Researcher: The target is a YkgJ family cysteine cluster protein from Geobacteraceae.

Target sequence: MNDQNVWHAAVAAITGQYHRLPQPVRAMLREKGGAICSAKEELHRLAHEMGSSVICASCGGECCLRGKYHFTVADLLIYRSTNAELFEPRFGRDFCPYLGDAGCLMQPSLRPFNCITFNCERVEGLWEPERIEEFYRRERELRRLYNELEVALGSQVRQGLLMGQSD

Starting nanobody, numbered sequentially along the chain: QVQLVESGGGLVQAGGSLRLSCVVSGSISGNYLMGWYRQAPGKQRELVAAITSRGDTSYVDSVKGRFTISKDNAKKTVYLQMNSLKPEDTADYFCNLFALFTLNGEVWGQGTQVTVSS

The two are predicted to dock like this:
Amino acid sequence: MNDQNVWHAAVAAITGQYHRLPQPVRAMLREKGGAICSAKEELHRLAHEMGSSVICASCGGECCLRGKYHFTVADLLIYRSTNAELFEPRFGRDFCPYLGDAGCLMQPSLRPFNCITFNCERVEGLWEPERIEEFYRRERELRRLYNELEVALGSQVRQGLLMGQSD
Amino acid sequence: QVQLVESGGGLVQAGGSLRLSCVVSGSISGNYLMGWYRQAPGKQRELVAAITSRGDTSYVDSVKGRFTISKDNAKKTVYLQMNSLKPEDTADYFCNLFALFTLNGEVWGQGTQVTVSS
Repeated sequence: MNDQNVWHAAVAAITGQYHRLPQPVRAMLREKGGAICSAKEELHRLAHEMGSSVICASCGGECCLRGKYHFTVADLLIYRSTNAELFEPRFGRDFCPYLGDAGCLMQPSLRPFNCITFNCERVEGLWEPERIEEFYRRERELRRLYNELEVALGSQVRQGLLMGQSD
Repeated sequence: QVQLVESGGGLVQAGGSLRLSCVVSGSISGNYLMGWYRQAPGKQRELVAAITSRGDTSYVDSVKGRFTISKDNAKKTVYLQMNSLKPEDTADYFCNLFALFTLNGEVWGQGTQVTVSS
């Protein structure tokens, strides 16, 4: 089964499960999903203010080679609980399937944990120590929010969406 | 192998009560959603009530306040208490178990008939 078929099957299955969840569980997902999106936007803004986009433009995105497993069940549930439109991945390339012609297909507030929290040494090496400390303080808060989802919904939500069906 | 066996259906007059039981045989691990579905002749199967492994519940609007889903972990049983029954509640009632956030975790029971006479 190819990655495209695995993606569509997984999206359909998890979306179906989301709609079967009791309302208190969906409300919790909406609340925590909103907090997660806000925390991600702050991390993105901080990295952008410190020049990450300039460095990444010059290096050609070397860190995005194996990103297909970074999108998790939790990330899909966040898309569903916030009513964000889900993208269509571009499989069959040597790059991250979530990378489009104009950059990542995901808005910063909706990117997977591993994507929004990663800064390579070339980027981070240019930051002031106080800004690095602020970034990782906010990373720990985002990590706490994800851990709350895992406690509430089970460890499977941190599994990559494509992990269970790949040959 | 997980199996689900329903019981407690039958014939009852409008305004009456029934309690359906769904016994789970086999092993369940992780988070799950169990529920009761019903199917009237010529209609699609619809969700009636659901309960998570943690005890969160939901109901379709037409049964809120009349039906209660509950579970007994020691007996591995999920119940549907049906009060103030109406003729439109007449259907086959099916127990369902769904292992949350997995792709192949759904199990159905064989069903139990509920008939509510006027």

Modeller: Structures and outcomes alike are computed rather than measured, with each change judged by its predicted interface.

Researcher: The first variant is F98L, in the binder's CDR3, where Phe98 rests against target Gln17. What happens?

Modeller: It is predicted to boost binding greatly and becomes the current lead. Leu98 still lies against Gln17, so the contacts don't explain the gain. Perhaps a smaller, more flexible side chain fits there more easily.

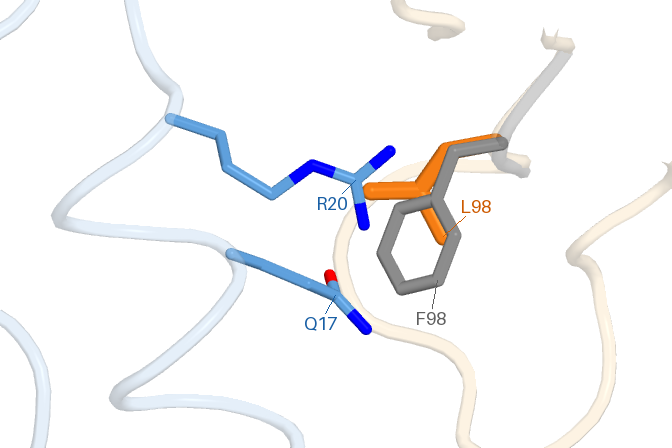
F98L beside target Gln17 and Arg20, with the old side chain gray, the new one orange and target residues blue. The close-ups each come from a single predicted structure, whose polar contacts are dashed; some don't hold up in repeat predictions, and the text doesn't count them.

Researcher: Next come T52V, L98M, L100I and E106D. Binder Thr52 in CDR2 touches target Pro22. In CDR3, Leu98 meets target Gln17, Leu100 meets Leu21, and Glu106 forms a salt bridge with Arg20.

Modeller: The variant is inferior by the score, so the lead stays. Val52 adds target Val25, Met98 adds Arg20, and Asp106 keeps the salt bridge, but Ile100 only grazes Gln17 and Leu21. That looser hydrophobic packing may be the cost, though no replacement is isolated.

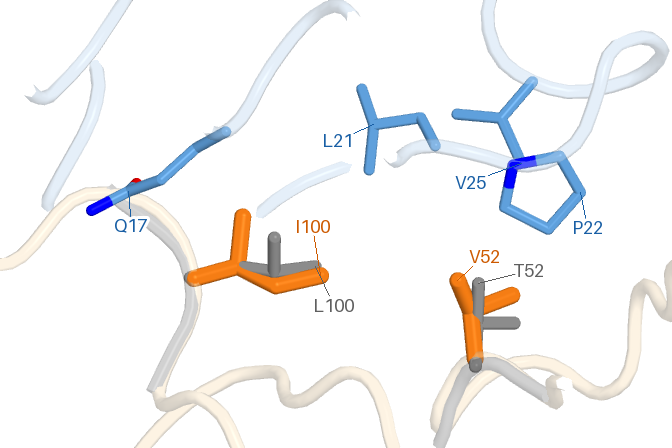
T52V and L100I with target Gln17, Leu21, Pro22 and Val25.

Researcher: What about N31T, T52L, D56S and L103I? Binder Asn31 in CDR1 lies against target Leu153 and hydrogen-bonds to its backbone. Thr52 touches target Pro22, Asp56 touches Pro22 and Val25, and Leu103 touches Ala10 and Gln165.

Modeller: The set is predicted to be advantageous, and all four enter the current lead. Thr31 keeps both interactions, while Leu52 and Ser56 make only glancing contacts. Ile103 adds target Ala9, Leu98 gains Arg20, and Leu100 gains Gln17. Snugger CDR3 packing could explain the improvement, but the credit belongs to the group.

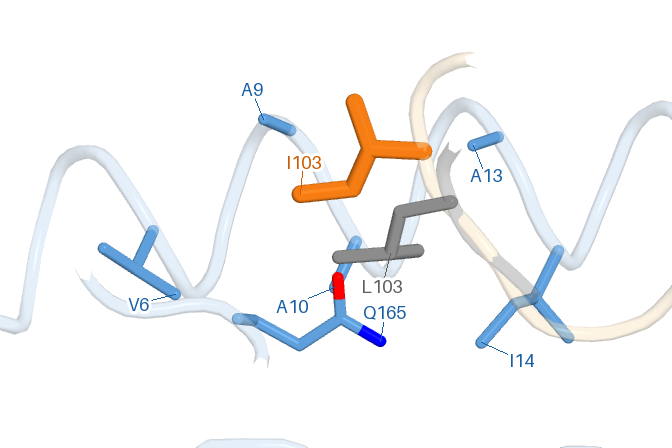
L103I near target Ala9, Ala10 and Gln165.

Researcher: And I28Y, T31N, S58A and I103L? Binder Ile28 has no stable contact, Thr31 holds target Leu153, Ser58 touches Pro22, and Ile103 covers Ala9, Ala10 and Gln165.

Modeller: They are predicted to diminish binding sharply. Tyr28 finds no partner and Ala58 stays on Pro22. Asn31 keeps its hydrogen bond but loses the packing, and Leu103 retains only Ala10. Although Phe101 gains target Ile14, the contacts recently gained by Leu98 and Leu100 disappear. The two reversions may loosen the fit.

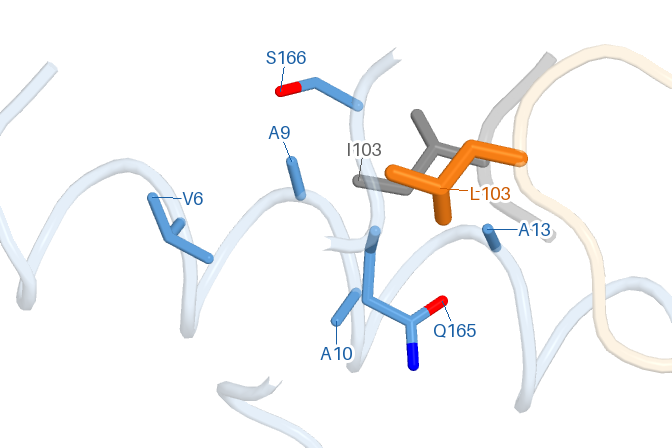
I103L near target Ala9, Ala10 and Gln165.

Researcher: Consider S29G, L52K and R54F. Binder Ser29 has no steady partner, and Leu52 skims target Leu21, Val25, Ala152 and Leu153. Arg54 hydrogen-bonds to the target's Val151 backbone and lies against Ala152 and Leu153.

Modeller: This is predicted to be highly deleterious, and no reliable binding arrangement emerges. Phenylalanine lacks arginine's side-chain hydrogen-bond donors, and lysine brings charge to a hydrophobic patch. Either could contribute.

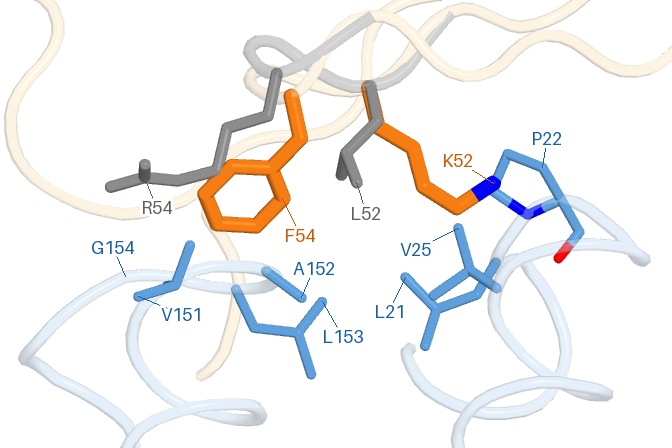
R54F and L52K overlaid on the earlier design's pose, near target Leu21, Val25, Val151, Ala152 and Leu153.

Researcher: How do G30Y, T57S, L100F and I103L fare? Binder Gly30 makes no lasting contact and Thr57 brushes target Pro22 and Pro24. Leu100 sits on target Gln17 and Leu21, and Ile103 on Ala9, Ala10 and Gln165.

Modeller: The variant is far inferior by the score, and its placement on the target is uncertain. A ring at position 100 may be too bulky, or losing Ile103 may hurt, but the effects can't be separated.

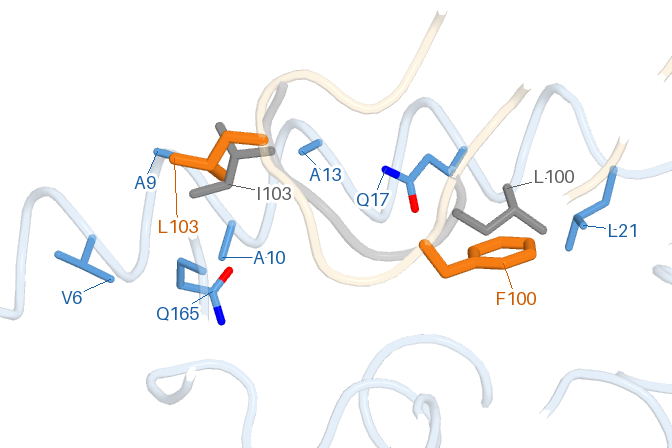
I103L and L100F with target Ala9, Ala10, Gln17, Leu21 and Gln165.

Researcher: Now G30A, T57I, S58A and F101E. Binder Gly30 is free of the target, Thr57 is at its edge, and Ser58 touches target Pro22. Phe101 nestles among target Val73, Leu77, Leu153, Gln156 and Val157, and its backbone hydrogen-bonds to Gln17 and Gln165.

Modeller: These are predicted to be very damaging, and the binder shifts. Ala30 and Ile57 have no steady contacts, Ala58 keeps Pro22, and Glu101 retains only Gln17 and Gln156. Binder Ala99 and Leu100 form new backbone hydrogen bonds, but Thr31 loses its bond to target Leu153, and Leu33 and Tyr37 lose Arg20. A carboxylate probably suits that hydrophobic pocket poorly.

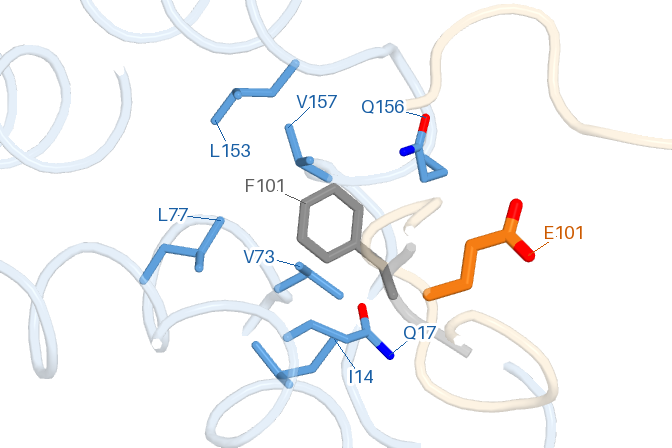
F101E among target Gln17, Val73, Leu77, Leu153, Gln156 and Val157.

Researcher: What of S29N, L33R and R54N? Binder Ser29 has no regular contact, Leu33 rests on target Arg20 and Pro22, and Arg54 bonds to the Val151 backbone.

Modeller: Predicted binding is greatly diminished, with no dependable bound structure. Arg33 would put a positive charge beside target Arg20, and Asn54 may be too short to reach Val151.

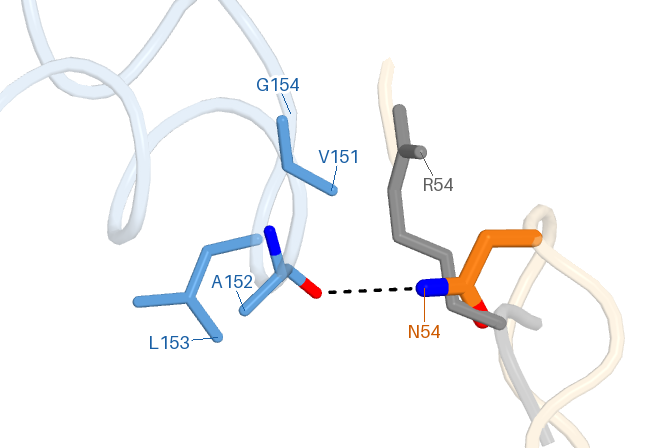
R54N near target Val151, Ala152 and Leu153.

Researcher: Take T31M, L52F and F101Q. Binder Thr31 bonds to target Leu153, Leu52 lightly touches the patch around Val25, and Phe101 occupies the hydrophobic pocket.

Modeller: The combination is predicted to be strongly deleterious, and the binder's position is unresolved. Methionine lacks threonine's hydroxyl, Phe52 adds bulk, and polar glutamine is probably a poor substitute for a buried ring.

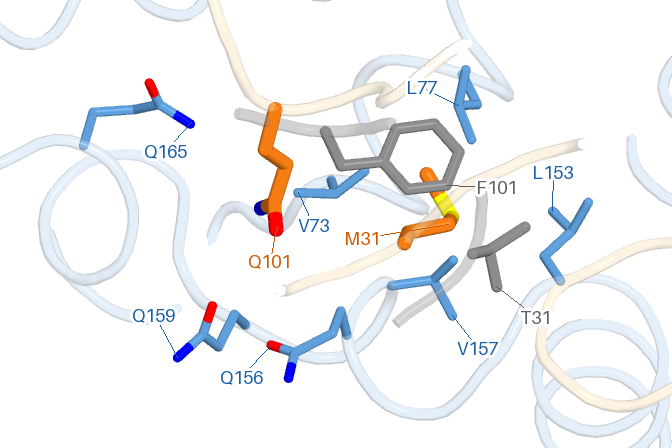
F101Q and T31M with target Val73, Leu77, Leu153, Gln156 and Val157.

Researcher: And G30S, L98F and E106F? Binder Gly30 has no partner, Leu98 contacts target Gln17 and Arg20, and Glu106 pairs with Arg20.

Modeller: The result is much inferior by the score, without a trustworthy complex. It undoes the favorable F98L and removes the charge that forms the salt bridge, so both changes are plausible causes.

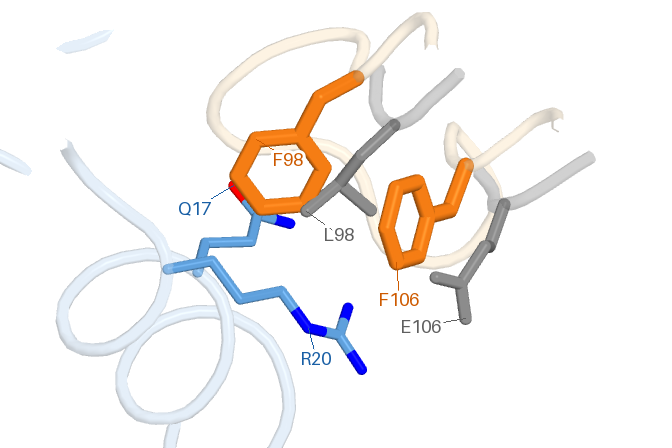
L98F and E106F beside target Gln17 and Arg20.

Researcher: Next are L52Q, S56G and L100Y. Binder Leu52 and Ser56 both brush the target around Val25, while Leu100 lies on target Gln17 and Leu21.

Modeller: They are predicted to be severely damaging, and no clear binding mode appears. Tyrosine may crowd position 100, as suspected for phenylalanine. Glutamine also makes position 52 polar, and glycine could loosen CDR2.

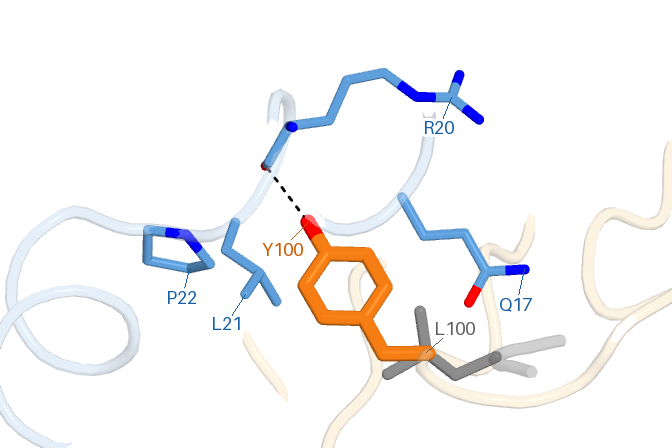
L100Y near target Gln17, Arg20, Leu21 and Pro22.

Researcher: What happens with S56Q, T57S, L98I and T102V? Binder Ser56 and Thr57 skim target Pro22 and Pro24, Leu98 touches Gln17 and Arg20, and Thr102 hydrogen-bonds to Gln17 through its backbone.

Modeller: They are predicted to be tolerated, with no clear gain, so the lead is unchanged. Gln56 settles against target Val25, Ser57 stays peripheral, and Ile98 keeps both partners. Val102 preserves the hydrogen bond, which needs no side-chain hydroxyl.

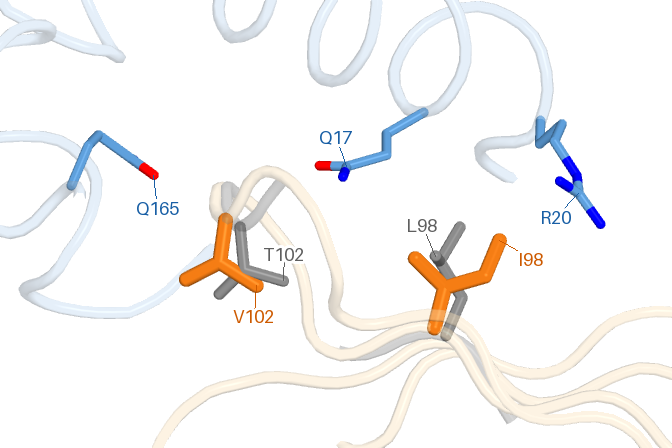
T102V and L98I with target Gln17, Arg20 and Gln165.

Researcher: How about G30A, S58D and A99I? Binder Gly30 has no stable contact, Ser58 touches target Pro22, and Ala99 just reaches Gln17.

Modeller: This variant is predicted to be beneficial and becomes the current lead. Asp58 keeps Pro22 and adds a hydrogen bond to the target's Gln23 backbone, a natural role for a carboxylate. That bond may explain the gain, although Ala30 and Ile99, neither steadily touching the target, could help by shaping their loops.

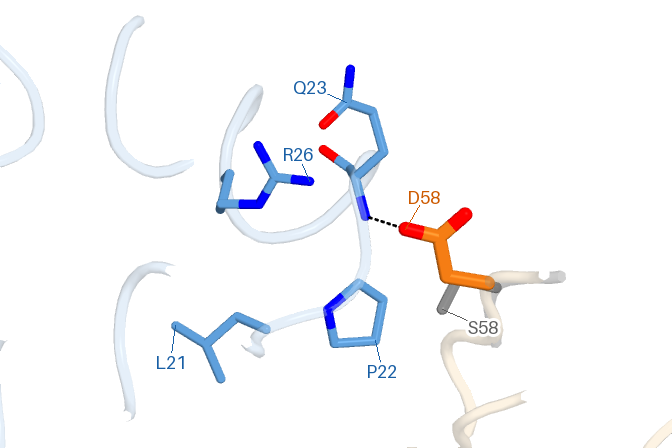
S58D beside target Leu21, Pro22, Gln23 and Arg26.

Researcher: And T57N alone? Binder Thr57 makes only faint contact with target Pro22 and Pro24.

Modeller: It is predicted to be neutral and isn't carried forward. Asn57 grazes the same prolines, suggesting that this side chain contributes little.

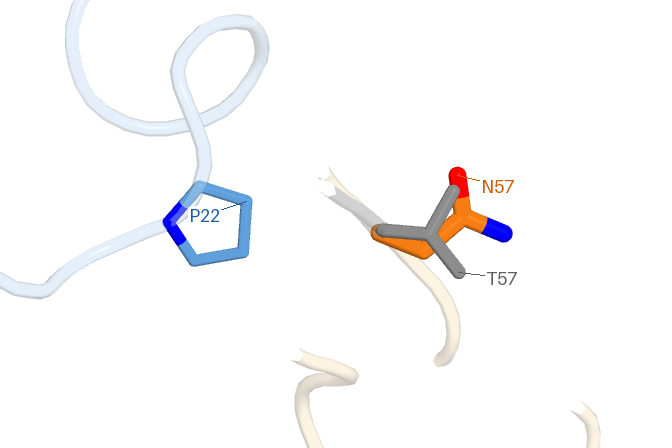
T57N near target Pro22.

Researcher: Suppose T57N comes with L100Y and F101L. Binder Thr57 is peripheral, Leu100 now rests on target Leu21, and Phe101 fills the pocket by Val73 and Leu77.

Modeller: That is predicted to diminish binding markedly, leaving no convincing placement. Since T57N alone is neutral, the CDR3 pair is the likely cause. Tyr100 may be too large, Leu101 too small, or both.

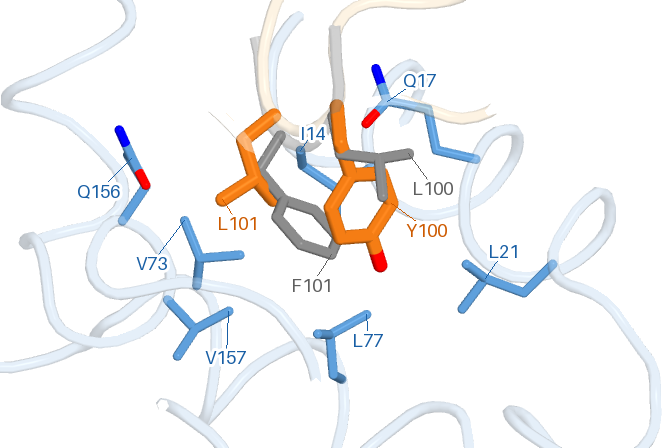
F101L and L100Y with target Gln17, Leu21, Val73, Leu77 and Val157.

Researcher: What about L52Q, R54T, S56N and T102S? Binder Leu52 brushes target Ala152 and nearby hydrophobic residues, and Arg54 bonds to Val151 and lies against Ala152. Ser56 touches target Pro22, and Thr102's backbone bonds to Gln17.

Modeller: The variant is far inferior by the score. Gln52 gains a hydrogen bond to the Ala152 backbone, Asn56 adds target Val25, and Ser102 keeps its bond. However, Thr54 loses Val151 and scarcely reaches Ala152, and Ile103 loses target Ala9. The new contacts apparently don't make up for those losses.

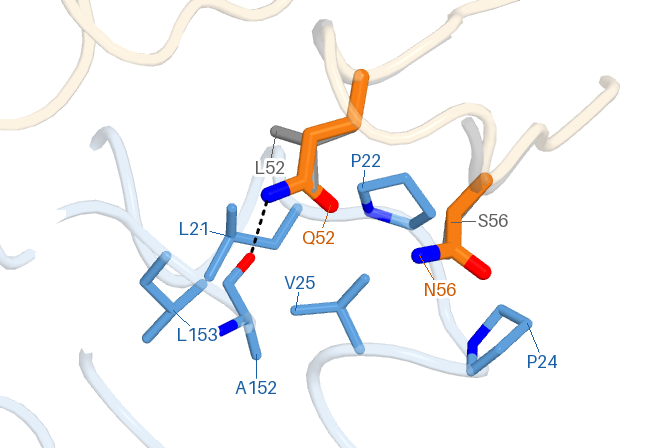
L52Q and S56N near target Pro22, Val25, Ala152 and Leu153.

Researcher: Then N96D, L100K and E106L? Binder Asn96 hydrogen-bonds to target Arg20, Glu106 forms a salt bridge with it, and Leu100 contacts Leu21.

Modeller: These are predicted to be very deleterious, and the complex is poorly defined. Asp96 could in principle pair with Arg20, but Leu106 removes the existing salt bridge and Lys100 puts charge against a hydrophobic partner.

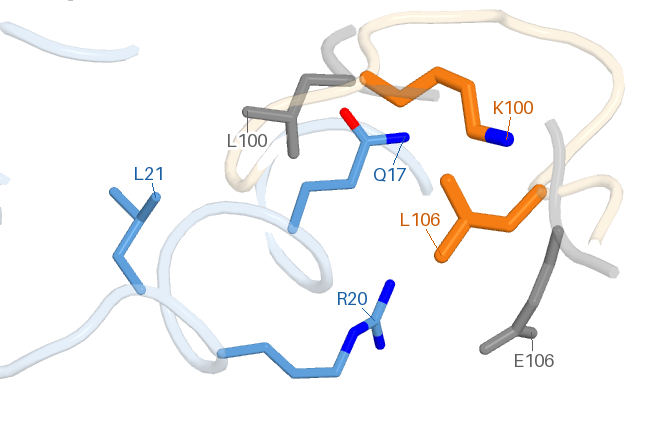
L100K and E106L with target Gln17, Arg20 and Leu21.

Researcher: And F101I by itself? Binder Phe101 contacts target Val73, Leu77, Leu153, Gln156 and Val157, with backbone bonds to Gln17 and Gln165.

Modeller: It is predicted to be highly damaging. Ile101 loses Leu77, Leu153 and the bond to Gln165, although Ile103 gains target Ala13. This isolated replacement suggests that hydrophobicity isn't enough, and that the pocket needs the ring's size and shape.

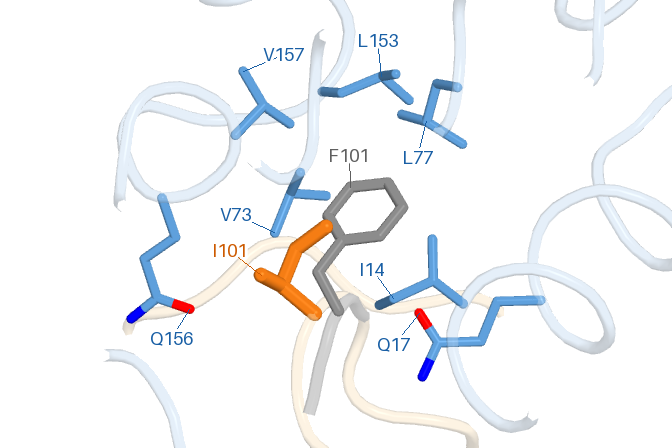
F101I among target Gln17, Val73, Leu77, Leu153, Gln156 and Val157.

Researcher: Which design is best overall?

Modeller: The current lead, carrying G30A, N31T, T52L, D56S, S58D, F98L, A99I and L103I. It is far superior to the start by the score, and its interface is predicted with confidence.

Final sequence: QVQLVESGGGLVQAGGSLRLSCVVSGSISATYLMGWYRQAPGKQRELVAAILSRGSTDYVDSVKGRFTISKDNAKKTVYLQMNSLKPEDTADYFCNLLILFTINGEVWGQGTQVTVSS

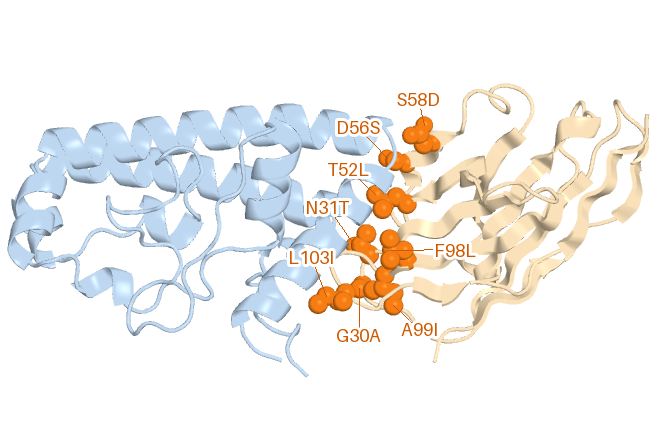
The final complex, with the target pale blue, the binder pale orange and side chains that differ from the start as orange spheres.

Researcher: What does this target want from a binder?

Modeller: The predictions most clearly favor Phe101 in the target pocket lined by Val73, Leu77, Leu153 and Val157, and an aliphatic residue such as leucine at binder position 98, against target Gln17. Backbone bonds from binder positions 101 and 102 also hold Gln17.

The other preferences rest on combined replacements. Binder Leu100 suits target Leu21, and Ile103 suits Ala9 and Ala10. Target Arg20 is met by binder Leu33, hydrogen bonds from Tyr37 and Asn96, and an acid at position 106. Binder Thr31, Arg54 and Asp58 supply hydrogen bonds to the target backbone at Leu153, Val151 and Gln23, respectively. Binder positions 56, 57 and 102 tolerate some variation.

The predictions argue against smaller or polar residues at binder position 101, rings at 98 or 100, positive charge at 33, 52 or 100, and giving up Arg54 or the salt bridge.